An arginine that follows two glycines, where a loop turns into a helix, is the most distinctive residue of this site on bacterial ferrous iron transport protein A.

Target sequence: MLRPLSDLKSGERGIVRELQGGRRLAARLAGLGLTPGALVGVVHNYGRGPLTVAVLHTRVALGLGQAARVLVETTEAER

Starting antibody Fv: VH: EVQLVQSGAEVKKPGESLRISCKGSGYNFAYSAIEWVRQMPGKGLEWMGDIDVYDSEITYSPSFQGHVTISADKSISTAYLQWSSLKASDTAMYYCARDTLSSSYGLDYWGQGTLVTVSS VL: DIVMTQTPLSLPVTPGEPASISCKSSQSFPNDYEEKYSLTWYLQKPGQSPQLLIYWISRRASGVPDRFSGSGSGTDFTLKISRVEAEDVGVYYCQNSSPDSITFGQGTKLEIK

Backbone model:
């Protein structure tokens, strides 16, 4: 159902549903376009260290701790 | 049933140390932030600072920087506010509050408060 | 630093009448996201902890009656109570937040006269 963004594999996409944490984290993520309802795709996830994600019209790097607190509803990623 | 339960009232003398606590339950405390707010007798609310429990990032209001220490122990879902040397002007009610569910900037759950009285 | 100025500081009201509380910030925020999420209202009833009333300028918190409404933009924000009830007595605080700080207004004490 909801999954941490940090758990998505490279190539997977999801819709942001929740941001866990305080106002400071939420404001940082919102400044990157990671707000509820936004579509996000994982470009690179090595399992440790930063994730590279695509949101809006750009690619951004997220720390693992930041990505773990972004809960997404996954869309169909493969078939 | 989100709850923040604070430690009990304290009566202290100037120069003594004190640590008060705020224990969260009913939600994922380790992924949250805790704010501390002072209310002096008969006065309004003053933000003191906060801690992001996940990464231990702490921000202090300039008025409180160097006067108090904020910390947390995520293993027991508890945040702390402490003084190394209390002053009579530290007499106040102290609240902890949760900073917030997803994307909200509101303080949605508050502790019951801890009354600290510092008198000689 | 942002200063939040509430008016009036004391608000005696007859039950059933409307009430309005103004909150003005000393500066505006530079983007729509920060402005939208910048303003919160709390009620502190006598002898109680503050409770969240309105967030995101105009959204009522869970369990808050629809007689409470918030509005505003830029630097000017308003809390309205369409018909004051006895249970509404207490001190109302507006709050601005930014990534670096939280600032409260001075409070407005609502009393039944």
């Amino acid at each position: 159902m909801l999954r941490p963004l940090s758990d998505l594999k490279s190539g997977e996409r999801g819709i942001v549903r929740e941001l866990q944490g305080g106002r400071r984290l939420a404001a940082r993520l919102a400044g990157l376009g990671l707000t509820p309802g936004a579509l996000v795709g994982v470009v690179h996830n090595y399992g440790r260290g930063p994730l590279t994600v695509a949101v809006l019209h750009t690619r951004v790097a997220l720390g693992l701790g930041q990505a773990a607190r972004v809960l997404v509803e996954t869309t169909e990623a493969e078939r | 049933e989100v709850q923040l339960v604070q430690s009990g009232a304290e009566v202290k003398k100037p120069g003594e140390s004190l640590r008060i606590s705020c224990k969260g339950s009913g939600y994922n405390f380790a992924y949250s932030a805790i704010e501390w707010v002072r209310q002096m007798p008969g006065k309004g609310l003053e933000w003191m600072g906060d801690i992001d429990v996940y990464d231990s990032e702490i921000t202090y209001s300039p008025s409180f920087q160097g006067h108090v220490t904020i910390s947390a122990d995520k293993s027991i879902s508890t945040a702390y506010l402490q003084w190394s040397s209390l002053k009579a002007s530290d007499t106040a009610m102290y609240y902890c509050a949760r900073d917030t569910l997803s994307s909200s900037y509101g303080l949605d759950y508050w502790g019951q408060g801890t009354l600290v009285t510092v008198s000689s | 630093d942002i200063v939040m100025t509430q008016t009036p500081l004391s608000l005696p009201v007859t039950p059933g009448e409307p009430a309005s509380i103004s909150c003005k910030s000393s500066q505006s925020f530079p983007n729509d996201y920060e402005e939208k999420y910048s303003l919160t209202w709390y009620l502190q009833k006598p002898g109680q902890s503050p409770q969240l009333l309105i967030y995101w300028i105009s959204r009522r918190a869970s369990g808050v009656p629809d007689r409470f409404s918030g509005s505003g933009s830029g630097t000017d924000f308003t809390l309205k109570i369409s018909r004051v009830e006895a249970e509404d007595v207490g001190v109302y605080y507006c709050q601005n937040s930014s990534p670096d700080s939280i600032t409260f207004g001075q409070g407005t004490k609502l009393e039944i006269k």

All structures and binding effects here are computed, not measured. Numbering is sequential along each chain. Antibody residues are marked heavy or light, and unmarked residues belong to the target. Each variant is compared with the best design so far, the template.

## Variant 1: light 29

Light Phe29 to Leu, in CDR-L1, is predicted to strengthen binding. The starting antibody has no reliable placement on the target, whereas this one does. The leucine makes no lasting target contact, so its effect may be indirect. This becomes the template.

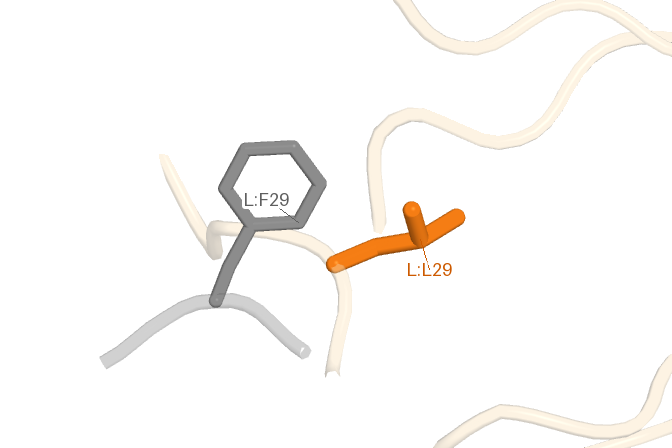
Light Phe29 to Leu, with the old side chain gray and the new one orange; target residues, blue in other close-ups, are too distant to appear. In every panel, a dashed line is a polar contact in that particular model; only those that persist from model to model count as bonds in the text.

## Variant 2: heavy 52, 54 and 99

With heavy Asp52 to Glu, Tyr54 to Arg and Asp99 to Ile, the antibody is predicted to bind more weakly. In the template, heavy Asp52 and Asp99 form salt bridges with Arg69 and Arg23 respectively, and heavy Tyr54 rests against Gly65 and Arg69. The variant has no dependable pose, perhaps because a more positive surface suits these arginines poorly.

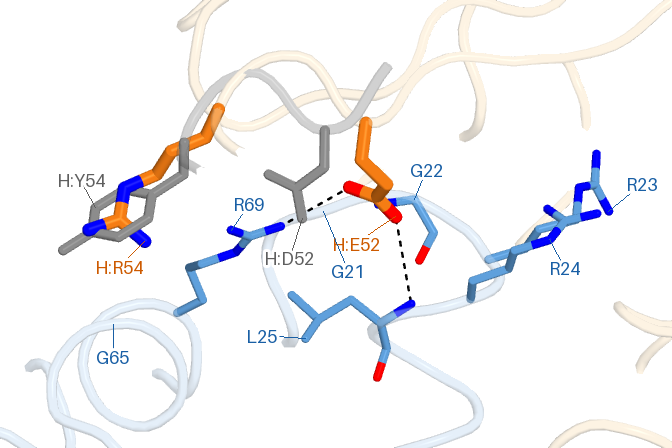
Heavy Asp52 to Glu and Tyr54 to Arg, with Arg23, Arg24, Gly65 and Arg69.

## Variant 3: heavy 55 and 101, light 98

Heavy Asp55 to Tyr, heavy Leu101 to Lys and light Ser98 to Lys are expected to give a far weaker binder. Heavy Asp55 pairs with Arg69 in the template, while heavy Leu101 only grazes Leu19 and Gln20. No convincing complex emerges. Removing an acid and adding lysines plausibly works against an arginine-rich site.

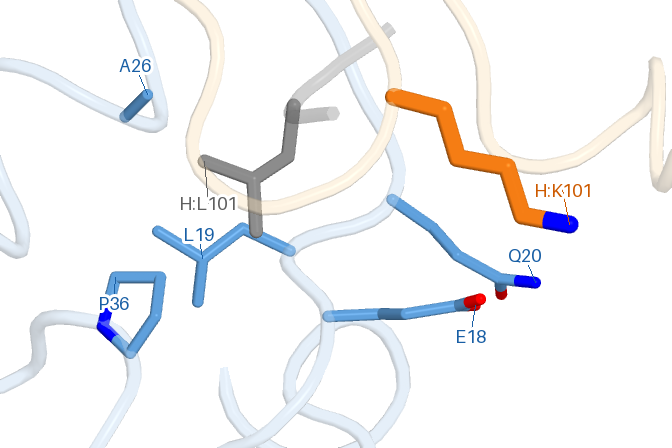
Heavy Leu101 to Lys, with Glu18, Leu19, Ala26 and Pro36.

## Variant 4: heavy 101, light 98 and 100

The modelled interface improves with heavy Leu101 to Trp, light Ser98 to Asp and light Asp100 to Ser. Where leucine made only glancing contact, the broad indole in CDR-H3 covers Glu18, Leu19, Ala26 and Pro36. Heavy Tyr31 also gains packing against Gln20. Neither light position holds a target contact, so tryptophan is the likeliest contributor, though it is not tested alone. All three carry forward.

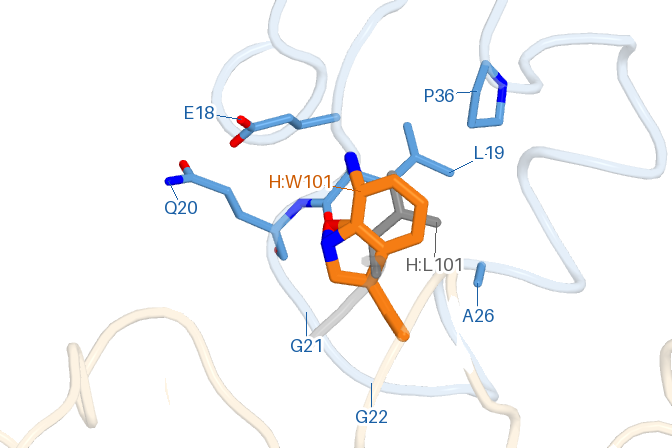
Heavy Leu101 to Trp, with Glu18, Leu19, Ala26 and Pro36.

## Variant 5: heavy 35

Heavy Glu35 to Pro is predicted to weaken binding. The glutamate forms a salt bridge with Arg23, and proline offers no steady contact in its place. The hydrogen bond from light Gln95 to Arg23 also disappears, suggesting that the acid helps position this arginine between the chains.

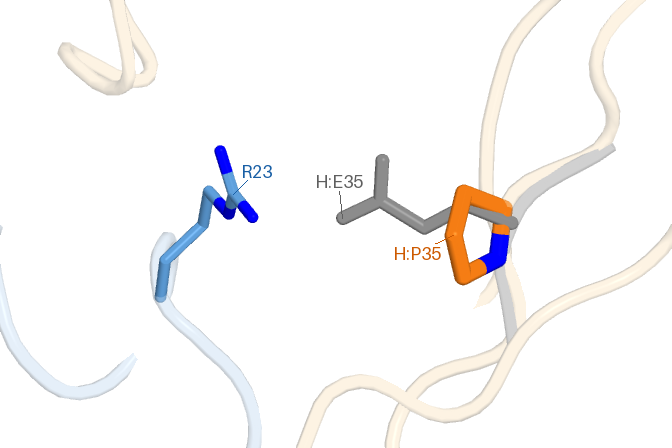
Heavy Glu35 to Pro, with Arg23.

## Variant 6: heavy 32, 54 and 105

After heavy Ser32 to Phe, Tyr54 to Phe and Tyr105 to Arg, the modelled interface deteriorates sharply. The original residues lie against Gly21, Arg69 and Ala26 respectively, the serine only lightly. The variant cannot be placed reliably. Crowding at the glycine or added positive charge could be responsible.

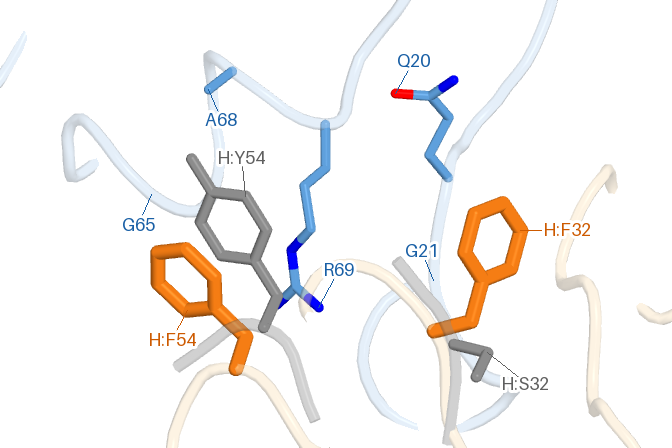
Heavy Tyr54 to Phe and Ser32 to Phe, with Gly21, Gly65 and Arg69.

## Variant 7: light 100

Light Ser100 to Asn leaves predicted binding about the same. Neither small polar residue engages the target steadily from this CDR-L3 position, and the template keeps serine.

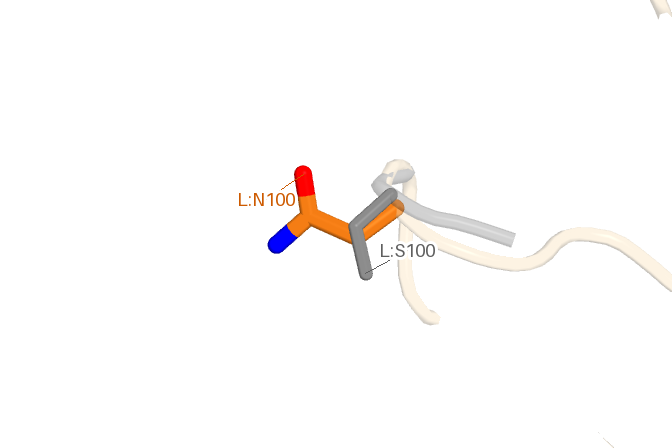
Light Ser100 to Asn, with no target residue near enough to draw.

## Variant 8: threonine at heavy 52

Heavy Asp52 to Thr is expected to make a weaker binder. Neutral threonine cannot keep the salt bridge to Arg69 and merely brushes Gly21, Arg24 and Leu25. Heavy Asp55 loses its own bridge to Arg69, and heavy Trp101 trades Leu19 and Pro36 for Arg23. A new backbone hydrogen bond between heavy Thr100 and Gly22 apparently fails to compensate.

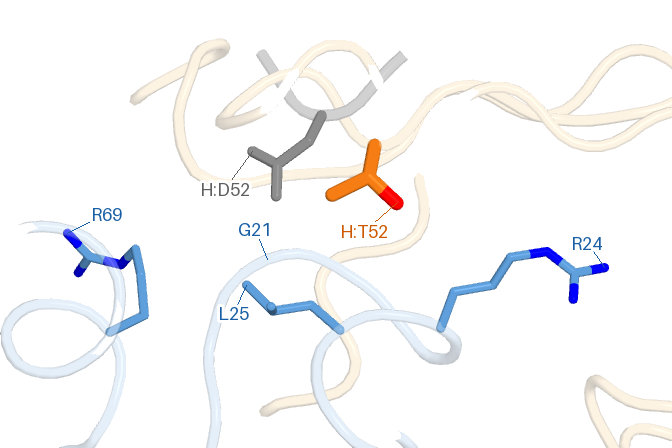
Heavy Asp52 to Thr, with Gly21, Arg24, Leu25 and Arg69.

## Variant 9: lysine at heavy 52

Heavy Asp52 to Lys is predicted to weaken binding greatly. The acid paired with Arg69 becomes a long cation, and no trustworthy pose remains. Together with the threonine result, this suggests that removing the charge is costly and reversing it costlier.

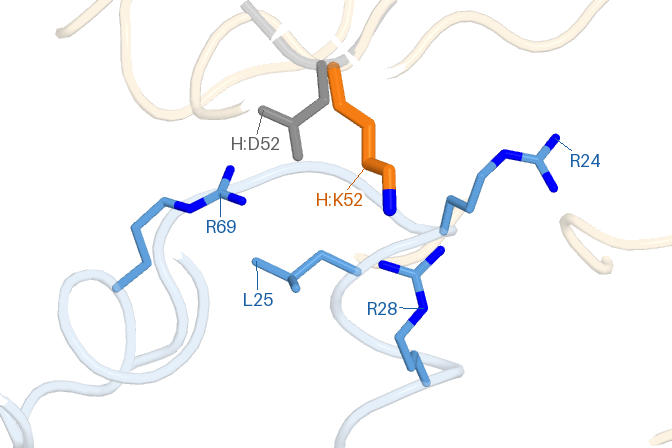
Heavy Asp52 to Lys, overlaid on the template's pose, with Arg24, Arg28 and Arg69.

## Variant 10: heavy 50, 99 and 101

Carrying heavy Asp50 to Tyr, Asp99 to Trp and Trp101 to Tyr, the antibody is predicted to bind more tightly. The pose shifts. Heavy Tyr50 replaces a salt bridge to Arg24 with a hydrogen bond to its backbone and packing on Gly22 and Arg23. Heavy Trp99 loses the aspartate's bond to the Arg23 backbone but spans Gly22, Arg23 and Ala26. Heavy Tyr101 still covers Leu19, Ala26 and Pro36, and adds a backbone-to-backbone hydrogen bond with Leu19.

Flat rings can lie well against glycine backbone and arginine side chains, though no single substitution can take the credit. All three enter the template.

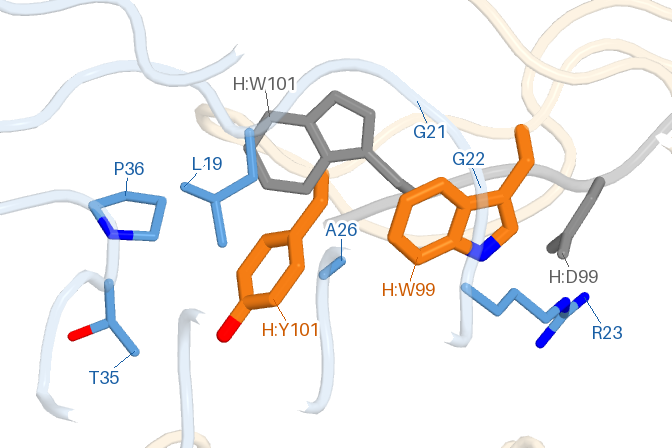
Heavy Trp101 to Tyr and Asp99 to Trp, with Leu19, Gly22, Arg23, Ala26 and Pro36.

## Variant 11: heavy 50 and 107, light 99

Heavy Tyr50 to Leu, heavy Leu107 to Val and light Pro99 to Asn make the modelled interface deteriorate badly. In a shifted pose, heavy Leu50 retains only the Arg23 contact, heavy Val107 no longer reaches that arginine, and light Asn99 meets Ala27 instead of it. Heavy Tyr31 also loses its backbone bond to Gly21. The fit around the glycines and Arg23 seems to loosen.

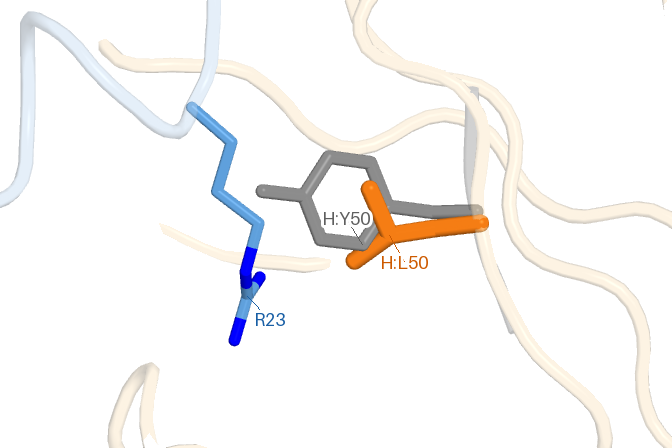
Heavy Tyr50 to Leu, with Arg23 and the template overlaid on the new pose.

## Variant 12: heavy 101

Heavy Tyr101 to Trp is expected to yield a much weaker binder. The larger ring adds Val16, Glu18 and Thr35 to its contacts, but the backbone bond to Leu19 goes, as does packing of heavy Tyr50 on Gly22 and heavy Asp52 on Gly21. Tryptophan was part of the gain in variant 4, but in this template tyrosine appears to fit better.

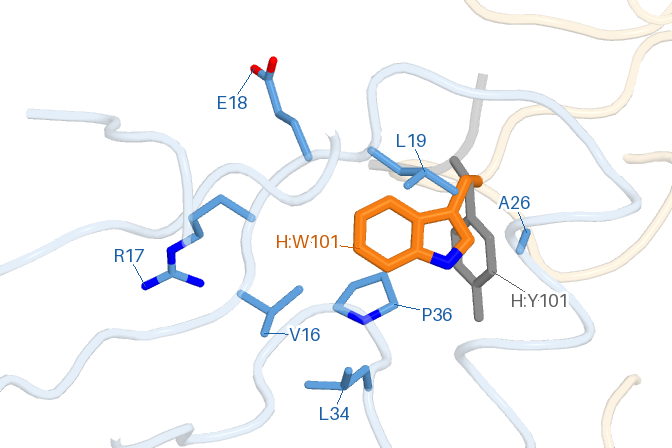
Heavy Tyr101 to Trp, with Val16, Glu18, Leu19, Ala26 and Pro36.

## Variant 13: heavy 105 and 107, light 37

Combining heavy Tyr105 to Ala, heavy Leu107 to Phe and light Tyr37 to Phe is predicted to weaken binding severely. In the template, both heavy residues just skim Arg23 and the light tyrosine has no stable target contact. Such slight contacts do not explain why the variant lacks a reliable pose.

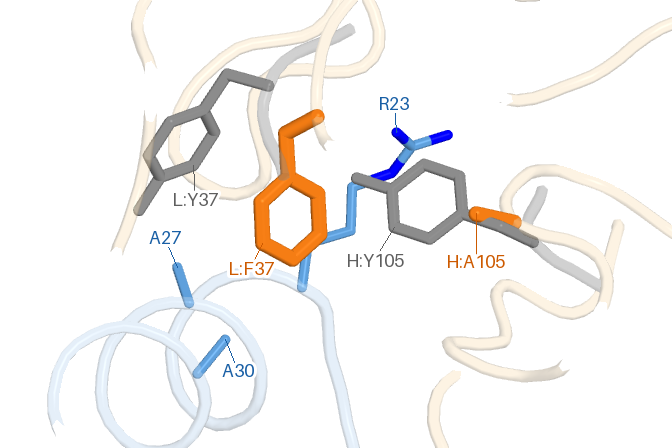
Light Tyr37 to Phe and heavy Tyr105 to Ala, overlaid on the template's pose, with Arg23, Ala27 and Ala30.

## Variant 14: heavy 102

With heavy Ser102 to Arg, the antibody is predicted to bind far more weakly. Arginine keeps the serine's packing against Glu18 and even adds a salt bridge to it, while heavy Asp52 loses contact with Gly22. The contacts do not account for so large a drop.

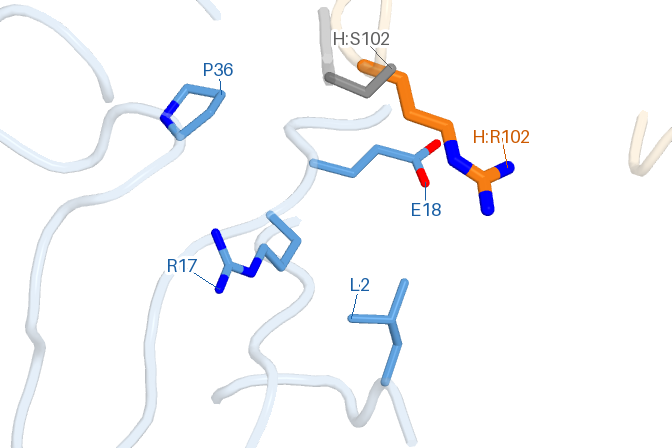
Heavy Ser102 to Arg, with Arg17, Glu18 and Pro36.

## Variant 15: aspartate at heavy 50

Heavy Tyr50 to Asp, a return to the starting residue, is predicted to strengthen binding. Ring packing on Gly22 and Arg23 gives way to the salt bridge with Arg24, which also regains contact with heavy Thr59 and the backbone of light Pro99. Heavy Tyr31 picks up Ala68. These gains appear to outweigh the contacts heavy Asp52 loses with Gly21 and Gly22, and the template takes the aspartate.

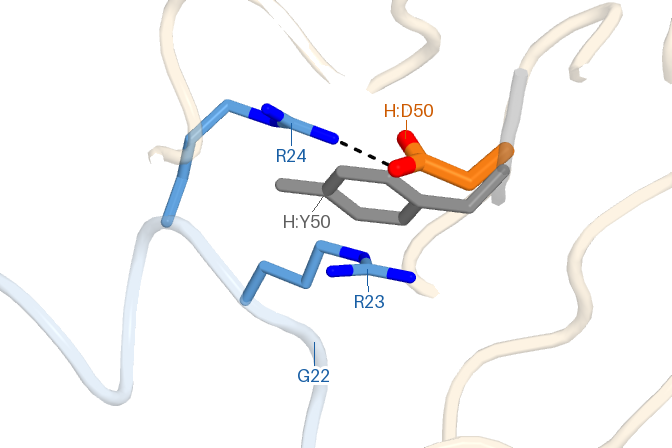
Heavy Tyr50 to Asp, with Gly22, Arg23 and Arg24.

## Variant 16: heavy 33 and 101, light 102

Heavy Ala33 to Ser, heavy Tyr101 to Trp and light Ile102 to Thr are expected to produce a far weaker binder. Heavy Ser33 still grazes Gly21 and Gly22, and light Thr102 still meets Arg23. This time heavy Trp101 keeps the Leu19 backbone bond while adding Ala30 and Thr35. The contacts leave the loss unexplained, although variant 12 makes tryptophan a suspect.

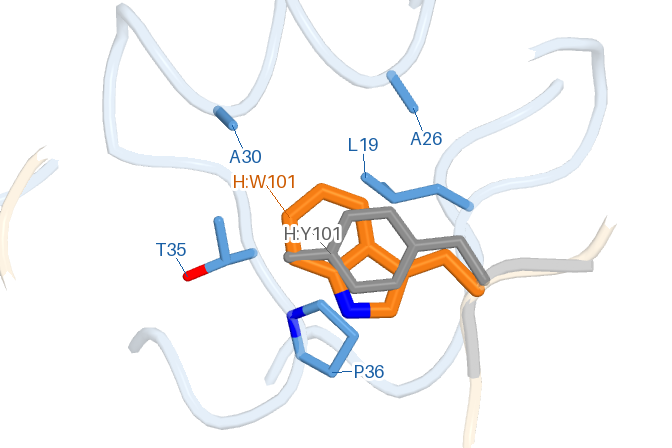
Heavy Tyr101 to Trp, with Leu19, Ala26, Ala30, Thr35 and Pro36.

## Variant 17: glutamine at heavy 50

Heavy Asp50 to Gln makes little difference to predicted binding. Glutamine gives up the Arg24 salt bridge, but lies against Gly22 and Arg23 and hydrogen bonds to the Arg23 backbone. Heavy Asp52 also recovers its glycine contacts. The exchange seems about even, and aspartate stays.

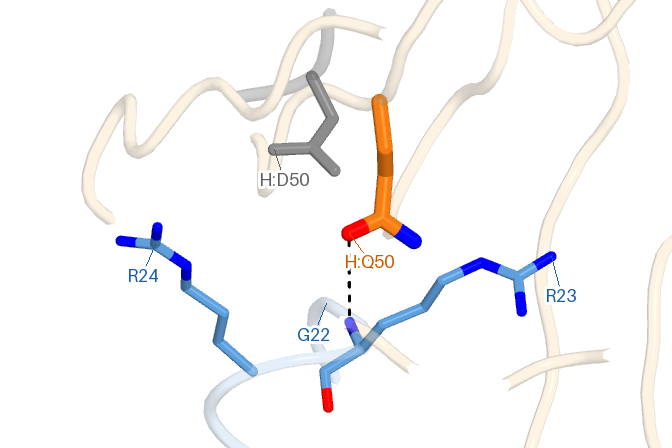
Heavy Asp50 to Gln, with Gly22, Arg23 and Arg24.

## What the target asks of a binder

The best design is variant 15: VH: EVQLVQSGAEVKKPGESLRISCKGSGYNFAYSAIEWVRQMPGKGLEWMGDIDVYDSEITYSPSFQGHVTISADKSISTAYLQWSSLKASDTAMYYCARWTYSSSYGLDYWGQGTLVTVSS VL: DIVMTQTPLSLPVTPGEPASISCKSSQSLPNDYEEKYSLTWYLQKPGQSPQLLIYWISRRASGVPDRFSGSGSGTDFTLKISRVEAEDVGVYYCQNSDPSSITFGQGTKLEIK

It carries heavy Asp99 to Trp and Leu101 to Tyr, plus light Phe29 to Leu, Ser98 to Asp and Asp100 to Ser. Its interface is modelled with confidence, and it is predicted to bind far more tightly than the starting antibody.

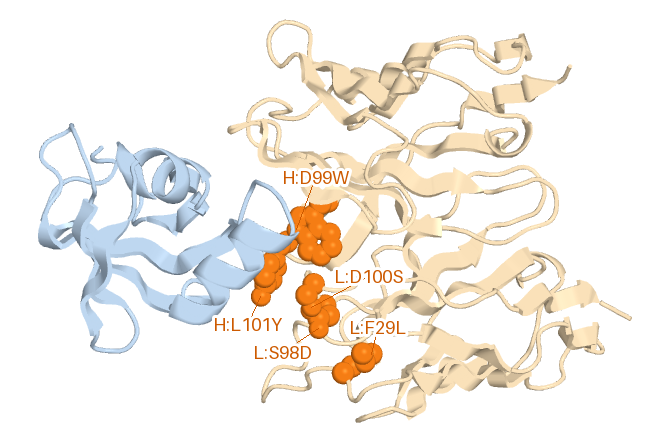
The final complex, with the target pale blue, the antibody pale orange and side chains that differ from the start as orange spheres.

The predictions favor acids facing the target's arginines: heavy Glu35 for Arg23, heavy Asp52 for Arg69 and heavy Asp50 for Arg24, although glutamine serves about as well at heavy 50. Heavy Thr59 and light Pro99 support Arg24, and light Ile102 flanks Arg23.

They also favor aromatics along the glycine loop and nearby helices. Heavy Trp99 covers Gly22 and Arg23, and heavy Tyr54 meets Gly65 and Arg69. Heavy Tyr31 and Tyr101 combine packing with backbone bonds to Gly21 and Leu19 respectively.

They argue against losing the acid at heavy 35 or 52, placing lysine at heavy 52 or arginine at heavy 102, and enlarging heavy Tyr101 to Trp once heavy Trp99 is present. Every variant that introduces lysine or arginine is predicted to bind more weakly, even the one that gains a salt bridge.